# Shaping a nanobody against Psittacicella arsenate reductase

The starting design is a 118-residue nanobody that rests all three of its binding loops (CDRs) against the target, arsenate reductase from Psittacicella.

Target sequence: MTESITVYGIKTCTTVRLHIKVLKEQGFNVDFHDYLSQGVDKDKFTQALQDLGWDQVINLRARNFATLGAEAKEYFKQLAQTKNHEFDEKGFALVQEQPRIIKRPLVERNGHFQLN

Starting nanobody: QVKLEESGGGLVQAGGSLRLSCAASGRTSSIYFMGWFRQTPGKERELVAAILIGLGATHYADSVKGRFTISRDNAKSTVYLQMNSLKPEDTAVYYCAAADYYSYKYYWGPGTQVTVSS

Backbone model:
């Protein structure tokens, strides 16, 4: 009967932890997916892209994005600029190497992703 | 960047009410959390109330449940804290806080003093 929500992010991020606390207090059954310890799941990431697109899923303004090499930064900017919603092998491989560039929190509710 | 500005603080007698406002400006479209913290001298800031921008879920510290209500005005990027049945123990500097997708750190307002006299 309790509605289930999955929150995706980084376990040590204080704002993500607060987000989870608030959802639990509101009565949601909250599951947490920590990208650093559990990795980035291809099927779930593909669904997030379908729902939101590369431009919404990747945090192009984050410090960890700024530290990427120029080629990788340009590749993500192209994916975002075209508002691409399709899975991309090269983009996903880069995300797996630096999952901190994924916006957090991402919220999965009823099989679909939203930013919060 | 996000800037936060609190208003509505002041002196009030025990049992009275105040309404705090926090206006957000700048890159407000990426904010996913807003809330209120308070701090008394010599203590760490404590969370008082929070609201999630997407789902609208709210949280209150046990010490204020039933007395304080957080709400927001979606059109103005503003949150409010209605504080009823105030007690001297509620005396503190109240800070508005927000988090966004770009920094993942709290943005803070300068704070507003609330003083509850017995």
């Amino acid at each position: 009967m309790t509605e289930s929500i999955t929150v995706y992010g980084i376990k040590t991020c204080t704002t993500v932890r607060l987000h989870i606390k608030v959802l639990k207090e509101q009565g949601f059954n909250v599951d947490f997916h920590d990208y650093l310890s559990q990795g980035v799941d291809k099927d779930k990431f593909t669904q997030a892209l379908q729902d939101l697109g590369w431009d919404q899923v990747i945090n192009l303004r984050a410090r960890n994005f700024a530290t990427l090499g120029a080629e990788a930064k340009e590749y993500f900017k192209q994916l975002a600029q075209t508002k691409n919603h399709e899975f991309d092998e090269k983009g996903f491989a880069l995300v797996q190497e630096q999952p901190r560039i994924i916006k957090r929190p991402l919220v999965e509710r009823n099989g679909h992703f939203q930013l919060n | 960047q996000v800037k936060l500005e609190e208003s509505g603080g002041g002196l009030v007698q025990a049992g009275g009410s105040l309404r705090l406002s926090c206006a957000a400006s700048g890159r407000t479209s990426s904010i996913y959390f807003m809330g209120w913290f308070r701090q008394t001298p010599g203590k760490e800031r404590e969370l008082v109330a929070a609201i999630l921008i997407g789902l609208g879920a709210t949280h209150y510290a046990d010490s204020v449940k039933g007395r304080f209500t957080i709400s927001r005005d979606n059109a103005k990027s503003t949150v409010y804290l209605q504080m009823n049945s105030l007690k001297p123990e509620d005396t503190a500097v109240y800070y508005c806080a927000a988090a966004d997708y770009y920094s993942y750190k709290y943005y803070w307002g300068p704070g507003t003093q609330v003083t509850v006299s017995s």

Numbering is sequential along each chain, not by antibody convention. The binder's CDR3 lays Tyr101 and Tyr104 against the target loop around Arg104. Binder Tyr32 and Phe33 of CDR1, with Tyr106 of CDR3, meet a target helix at Thr15 and Leu18, and CDR2 follows that helix toward Gln26. Structures and outcomes alike come from computer prediction, not from an assay. Each mutant is built on, and compared with, the incumbent, the best design so far.

## 1. Position 104

Mutating tyrosine 104 to aspartate gives a predicted loss in affinity. The tyrosine lies against target Cys13 and Arg104, hydrogen-bonding to target Asn59 and the Arg104 backbone. The mutant cannot be placed reliably, which suggests that in this setting a negative charge does not make up for the ring.

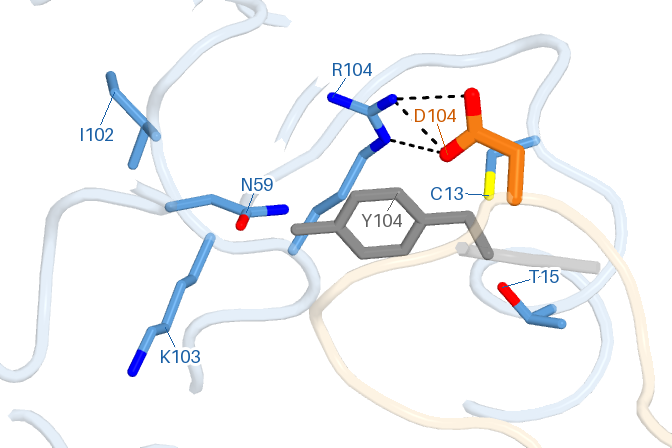
Tyrosine 104 (old side chain, gray) to aspartate (new, orange), with target residues including Cys13, Asn59 and Arg104 in blue. Throughout, dashed lines are the polar contacts of just the one model drawn; the text follows the consensus of the predictions, so the two can differ.

## 2. Position 101

Changing tyrosine 101 to threonine is predicted to weaken binding. The tyrosine spans target Lys103, Arg104, Pro105 and Leu115 and hydrogen-bonds to target Asn116. Threonine probably cannot reach across this patch, though the mutant has no dependable structure to confirm it.

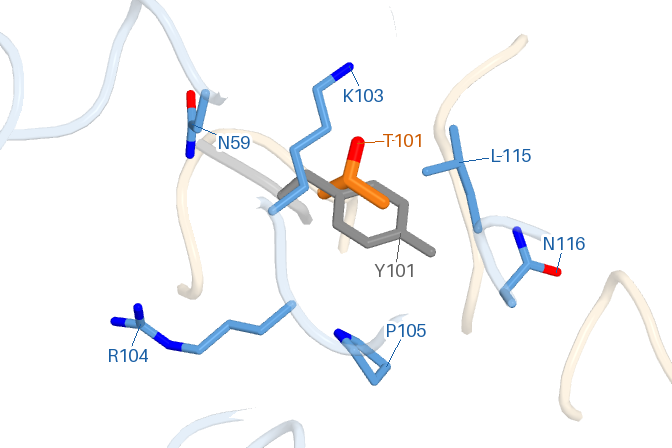
Tyrosine 101 to threonine, beside target Lys103, Pro105, Leu115 and Asn116.

## 3. Positions 32, 101 and 104

With the incumbent as baseline, tyrosine 32 to threonine, tyrosine 101 to aspartate and tyrosine 104 to valine together lower predicted affinity. Both CDR3 rings go, along with the CDR1 ring that covers target Thr15, Pro105 and Asn116. No clear binding arrangement emerges, and the loss cannot be apportioned.

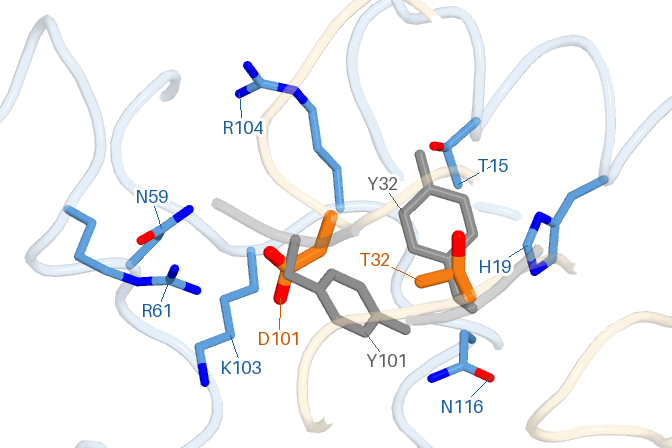
Tyrosine 101 to aspartate and tyrosine 32 to threonine, near target Thr15, Lys103 and Asn116.

## 4. Position 58

With threonine 58 changed to isoleucine, computed affinity is on par with the incumbent. Either CDR2 residue hydrogen-bonds to target Gln26 through its own backbone, which may explain why the side chain matters little. The starting design stays.

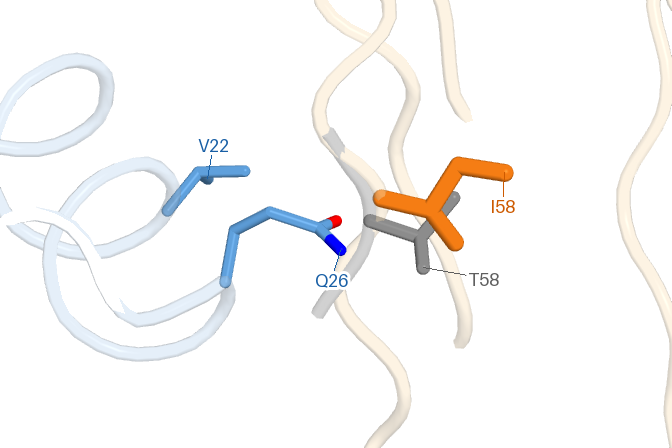
Threonine 58 to isoleucine, beside target Val22 and Gln26.

## 5. Position 102

Mutating tyrosine 102 to valine has essentially no predicted effect. Valine keeps this CDR3 position against target Arg61, so the ring appears dispensable here. Binder Tyr101 loses hydrogen bonds to the backbone of target Pro105 and Leu115 at no evident net cost. The mutation is not kept.

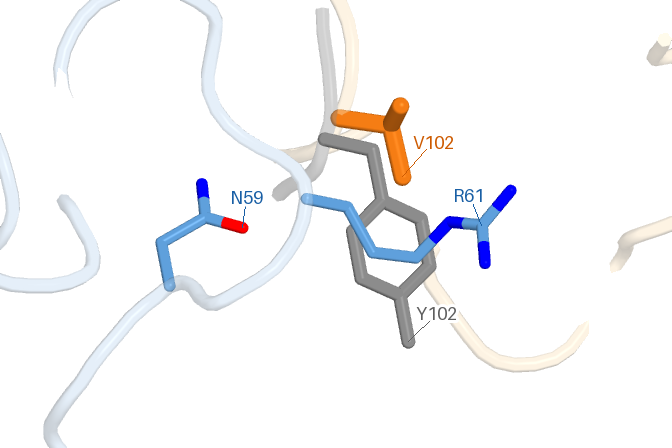
Tyrosine 102 to valine, beside target Asn59 and Arg61.

## 6. Position 33

On changing phenylalanine 33 to leucine, modelled engagement with the target intensifies. Both residues touch target Leu18, but binder Leu47 and Ala50 now join in, perhaps because the smaller hydrophobic side chain lets them approach. Binder Tyr32 shifts its packing from target Thr15 and Asn116 to His19, and binder Gly54 loses its hydrogen bond to Asn116. This mutant becomes the incumbent.

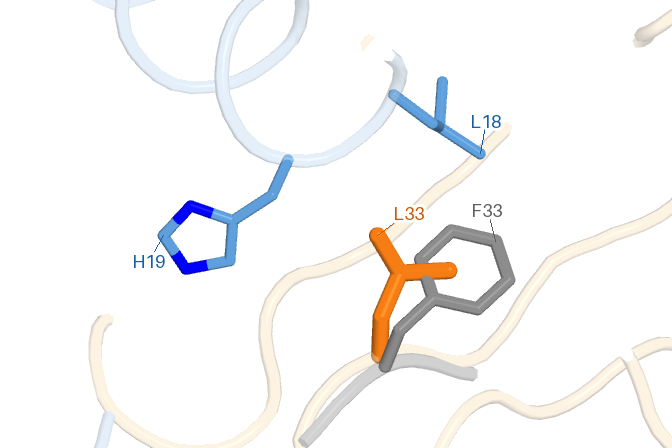
Phenylalanine 33 to leucine, beside target Leu18 and His19.

## 7. Positions 57 and 104

Alanine 57 to valine with tyrosine 104 to phenylalanine gives a large predicted loss in affinity. The CDR2 alanine touches target Gln26, while the tyrosine hydrogen-bonds to target Asn59 and the backbone of target Ile102. Added bulk at 57 or the missing hydroxyl at 104 could be responsible, but the mutant's placement is too uncertain to tell.

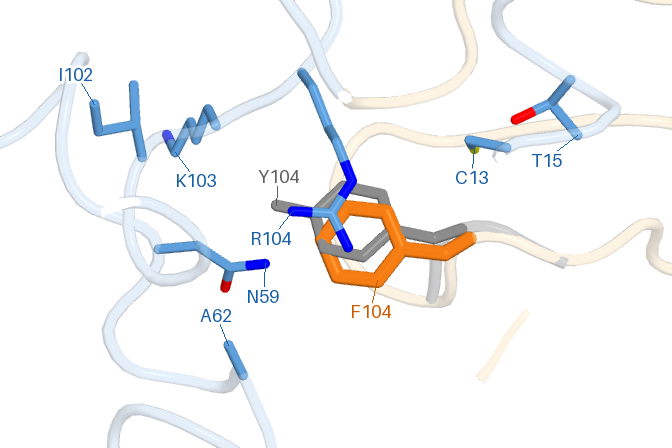
Tyrosine 104 to phenylalanine, near target Asn59, Ile102 and Arg104.

## 8. Position 106

Changing tyrosine 106 to phenylalanine is predicted to strengthen binding. The ring keeps target Thr15 and Leu18 and adds Thr14, while binder Leu33 reaches target His19. Without its hydroxyl, the ring plausibly settles better among the helix's methyl groups. The mutation is carried forward.

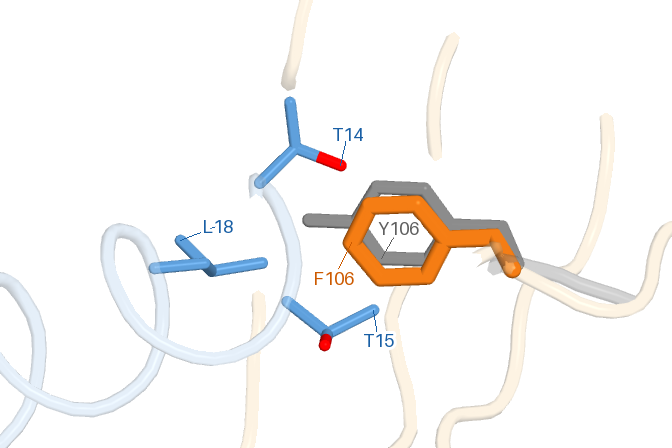
Tyrosine 106 to phenylalanine, beside target Thr14, Thr15 and Leu18.

## 9. Positions 55 and 105

Relative to the incumbent, leucine 55 to glutamine with lysine 105 to tyrosine lowers expected affinity. Before and after, CDR2 position 55 only grazes target Leu23, Phe28 and Arg109, and CDR3 position 105 only brushes target Thr15. Binder Thr58 even gains a backbone hydrogen bond to target Gln26, so the contacts do not explain the loss.

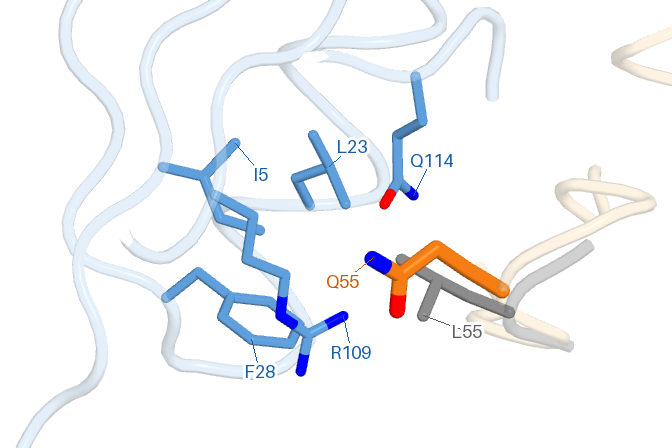
Leucine 55 to glutamine, near target Leu23, Phe28 and Arg109.

## 10. Position 106

With phenylalanine 106 changed to isoleucine, computed affinity declines sharply. The mutant has no trustworthy placement. Isoleucine is also hydrophobic, so the likely lesson is shape: a branched chain may not cover target Thr14, Thr15 and Leu18 as a flat ring does.

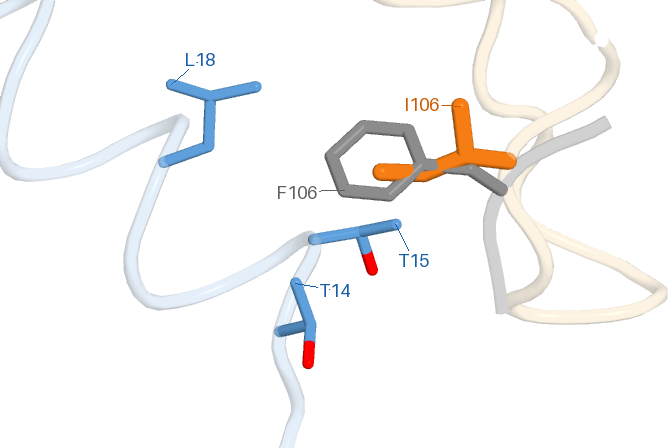
Phenylalanine 106 to isoleucine, beside target Thr14, Thr15 and Leu18.

## 11. Positions 33, 55 and 106

Combining leucine 33 to alanine, leucine 55 to arginine and phenylalanine 106 to leucine is predicted to be strongly unfavorable. Binder Ala33 loses target Leu18 and His19, binder Arg55 finds no lasting partner, and binder Leu106 keeps only target Thr14. Binder Ala50 also leaves Leu18, and binder Tyr102 loses contacts with target Asn59 and Lys103. Uncovering Leu18 is a plausible cause, though no mutation is isolated.

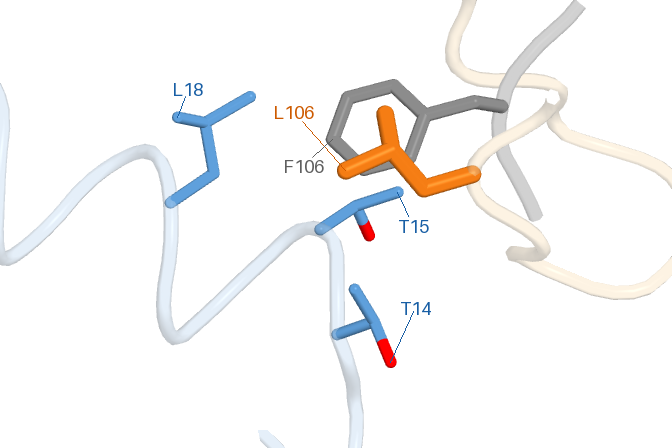
Phenylalanine 106 to leucine, beside target Thr14, Thr15 and Leu18.

## 12. Positions 101 and 104

With tyrosine 101 to threonine and tyrosine 104 to aspartate together, predicted engagement intensifies. Binder Asp104 replaces simple packing against target Arg104 with a salt bridge and touches target Cys13. Binder Thr101 gives up the tyrosine's hold on target Leu115 and Asn116 and merely skims the surface.

Each mutation alone harms the starting design. They may depend on each other, or on the binder's Leu33 and Phe106, and these mutants cannot separate the possibilities. Both enter the incumbent.

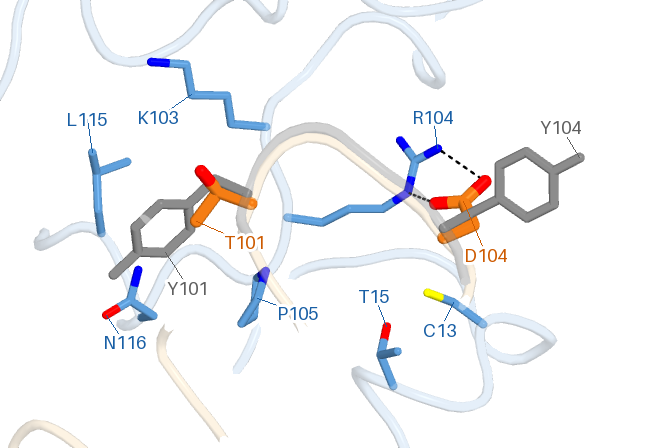
Tyrosine 104 to aspartate and tyrosine 101 to threonine, near target Cys13, Arg104 and Asn116.

## 13. Positions 33 and 101

Leucine 33 to tryptophan with threonine 101 to tyrosine brings a large computed loss in affinity. Large rings replace the leucine against target Leu18 and His19 and the lightly engaged threonine, and no convincing complex forms. Crowding at 33 would fit leucine's advantage over phenylalanine, but the tyrosine may contribute too.

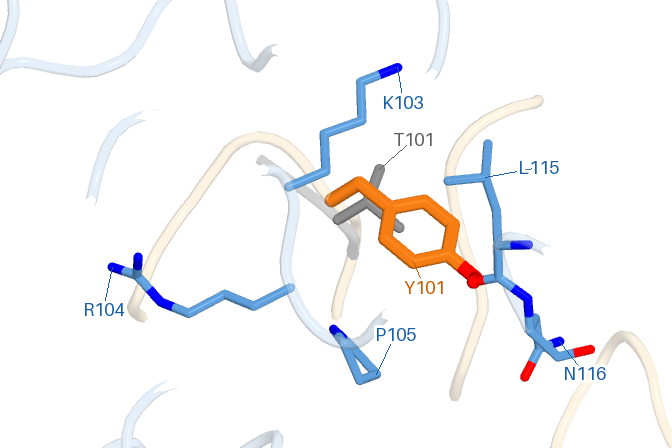
Threonine 101 to tyrosine, near target Lys103, Leu115 and Asn116.

## 14. Positions 32, 57 and 58

Tyrosine 32 to phenylalanine, alanine 57 to glycine and threonine 58 to valine are together predicted to strengthen binding. Binder Phe32 keeps target His19, Pro105 and Asn116 and adds packing against Thr15. Binder Gly57 eases off target Gln26, and position 58 remains peripheral. Binder Leu55 gains target Leu23, while binder Leu33 loses His19. All three mutations are kept, with no single one credited.

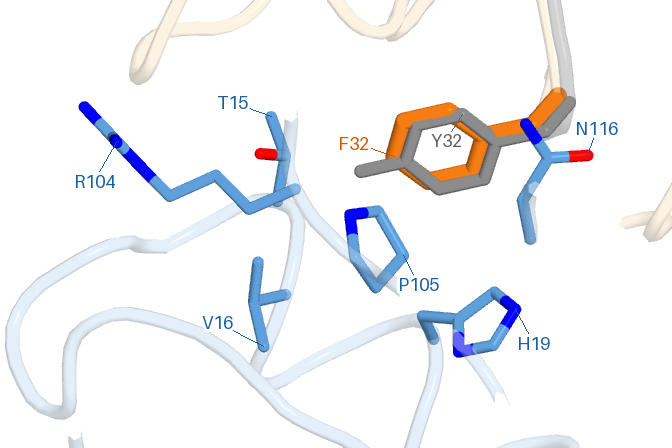
Tyrosine 32 to phenylalanine, among target Thr15, His19, Pro105 and Asn116.

## 15. Position 57

Against the incumbent, glycine 57 to threonine greatly lowers predicted affinity. Threonine presses against target Gln26, and binder Leu55 loses target Leu23. The branched side chain may prop CDR2 away from the helix, so an added contact need not be a benefit.

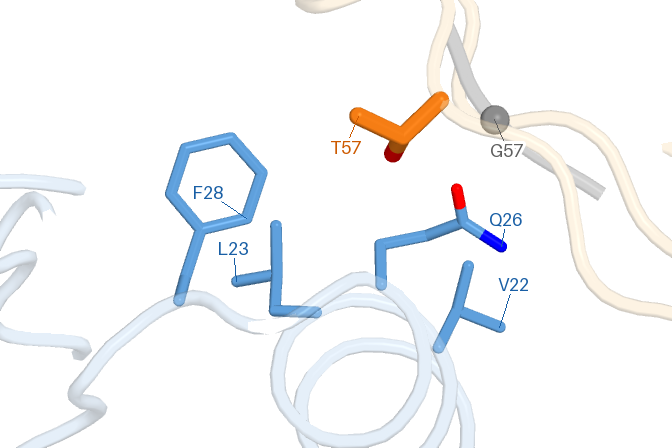
Glycine 57 to threonine, near target Val22, Leu23 and Gln26.

## 16. Position 32

Returning phenylalanine 32 to tyrosine leaves computed affinity level with the incumbent. Packing against target Thr15 gives way to a hydrogen bond, and the backbone of binder Asp104 also bonds to that threonine. The even trade suggests that mutant 14 owes more to its CDR2 mutations. Phenylalanine stays.

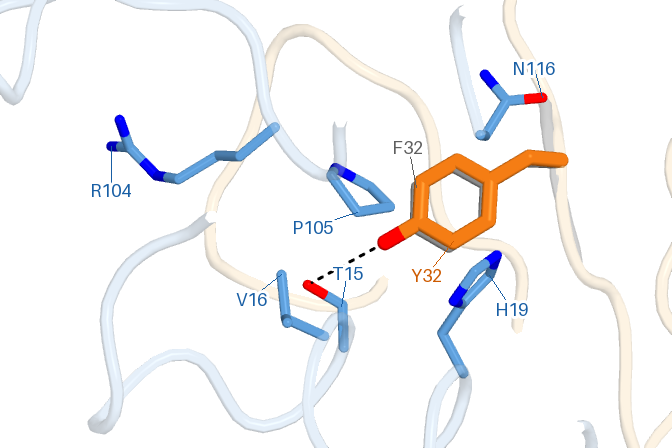
Phenylalanine 32 to tyrosine, among target Thr15, His19, Pro105 and Asn116.

## 17. Positions 32, 101 and 104

Combining phenylalanine 32 to tyrosine, threonine 101 to tyrosine and aspartate 104 to tyrosine is predicted to be unfavorable. Binder Tyr101 regains target Leu115 and Asn116. Binder Tyr104 hydrogen-bonds to target Asn59 and Ile102, but the salt bridge to target Arg104 and the contact with Cys13 disappear. Since the mutation at 32 is neutral alone, the CDR3 pair probably accounts for the loss. The incumbent stands.

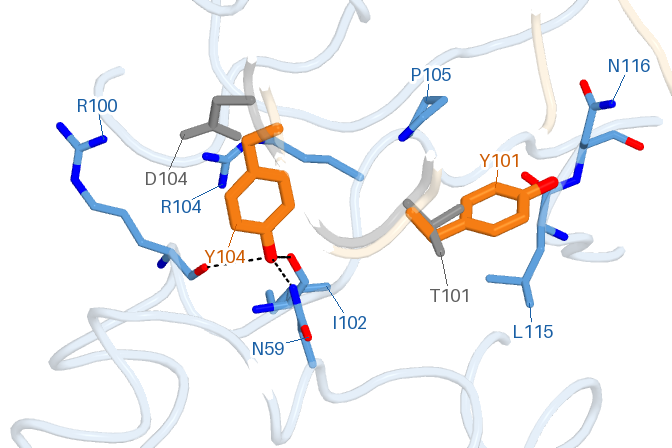
Aspartate 104 and threonine 101 to tyrosine, near target Asn59, Arg104, Leu115 and Asn116.

## The final design and what the target favors

The best design is mutant 14, which has a confidently modelled interface and is predicted to bind far better than the start. It carries Phe32, Leu33, Gly57, Val58, Thr101, Asp104 and Phe106.

Final nanobody: QVKLEESGGGLVQAGGSLRLSCAASGRTSSIFLMGWFRQTPGKERELVAAILIGLGGVHYADSVKGRFTISRDNAKSTVYLQMNSLKPEDTAVYYCAAADTYSDKFYWGPGTQVTVSS

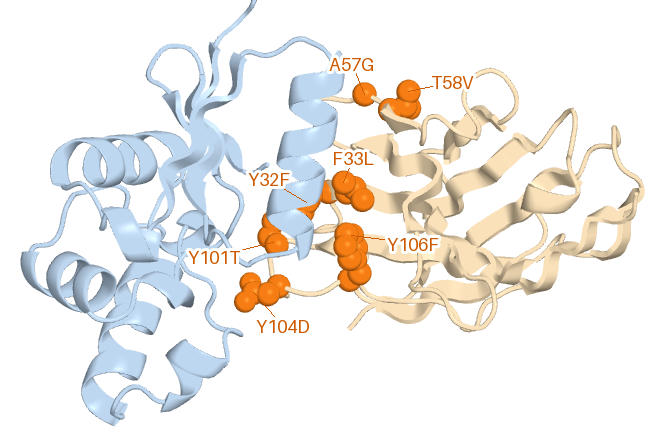
The final complex, with the target pale blue, the binder pale orange and side chains that differ from the start as orange spheres.

The predictions favor well-fitted hydrophobic cover for the target helix around Thr15 and Leu18: leucine at binder position 33, phenylalanine at 106, and phenylalanine or tyrosine at 32. Farther along, they favor glycine at 57, with binder Leu52 and Leu55 against target Leu23. Binder His59 and Lys65 pair with target Glu25, although neither is tested by mutation.

At the target's basic loop, the predictions prefer aspartate at binder position 104 together with threonine at 101, at least once binder Leu33 and Phe106 are present. Binder positions 58 and 102 appear tolerant of the substitutions tried. The predictions argue against an aliphatic residue at 106, a branched one at 57, a large ring at 33, and replacing only one of the tyrosines at 101 and 104.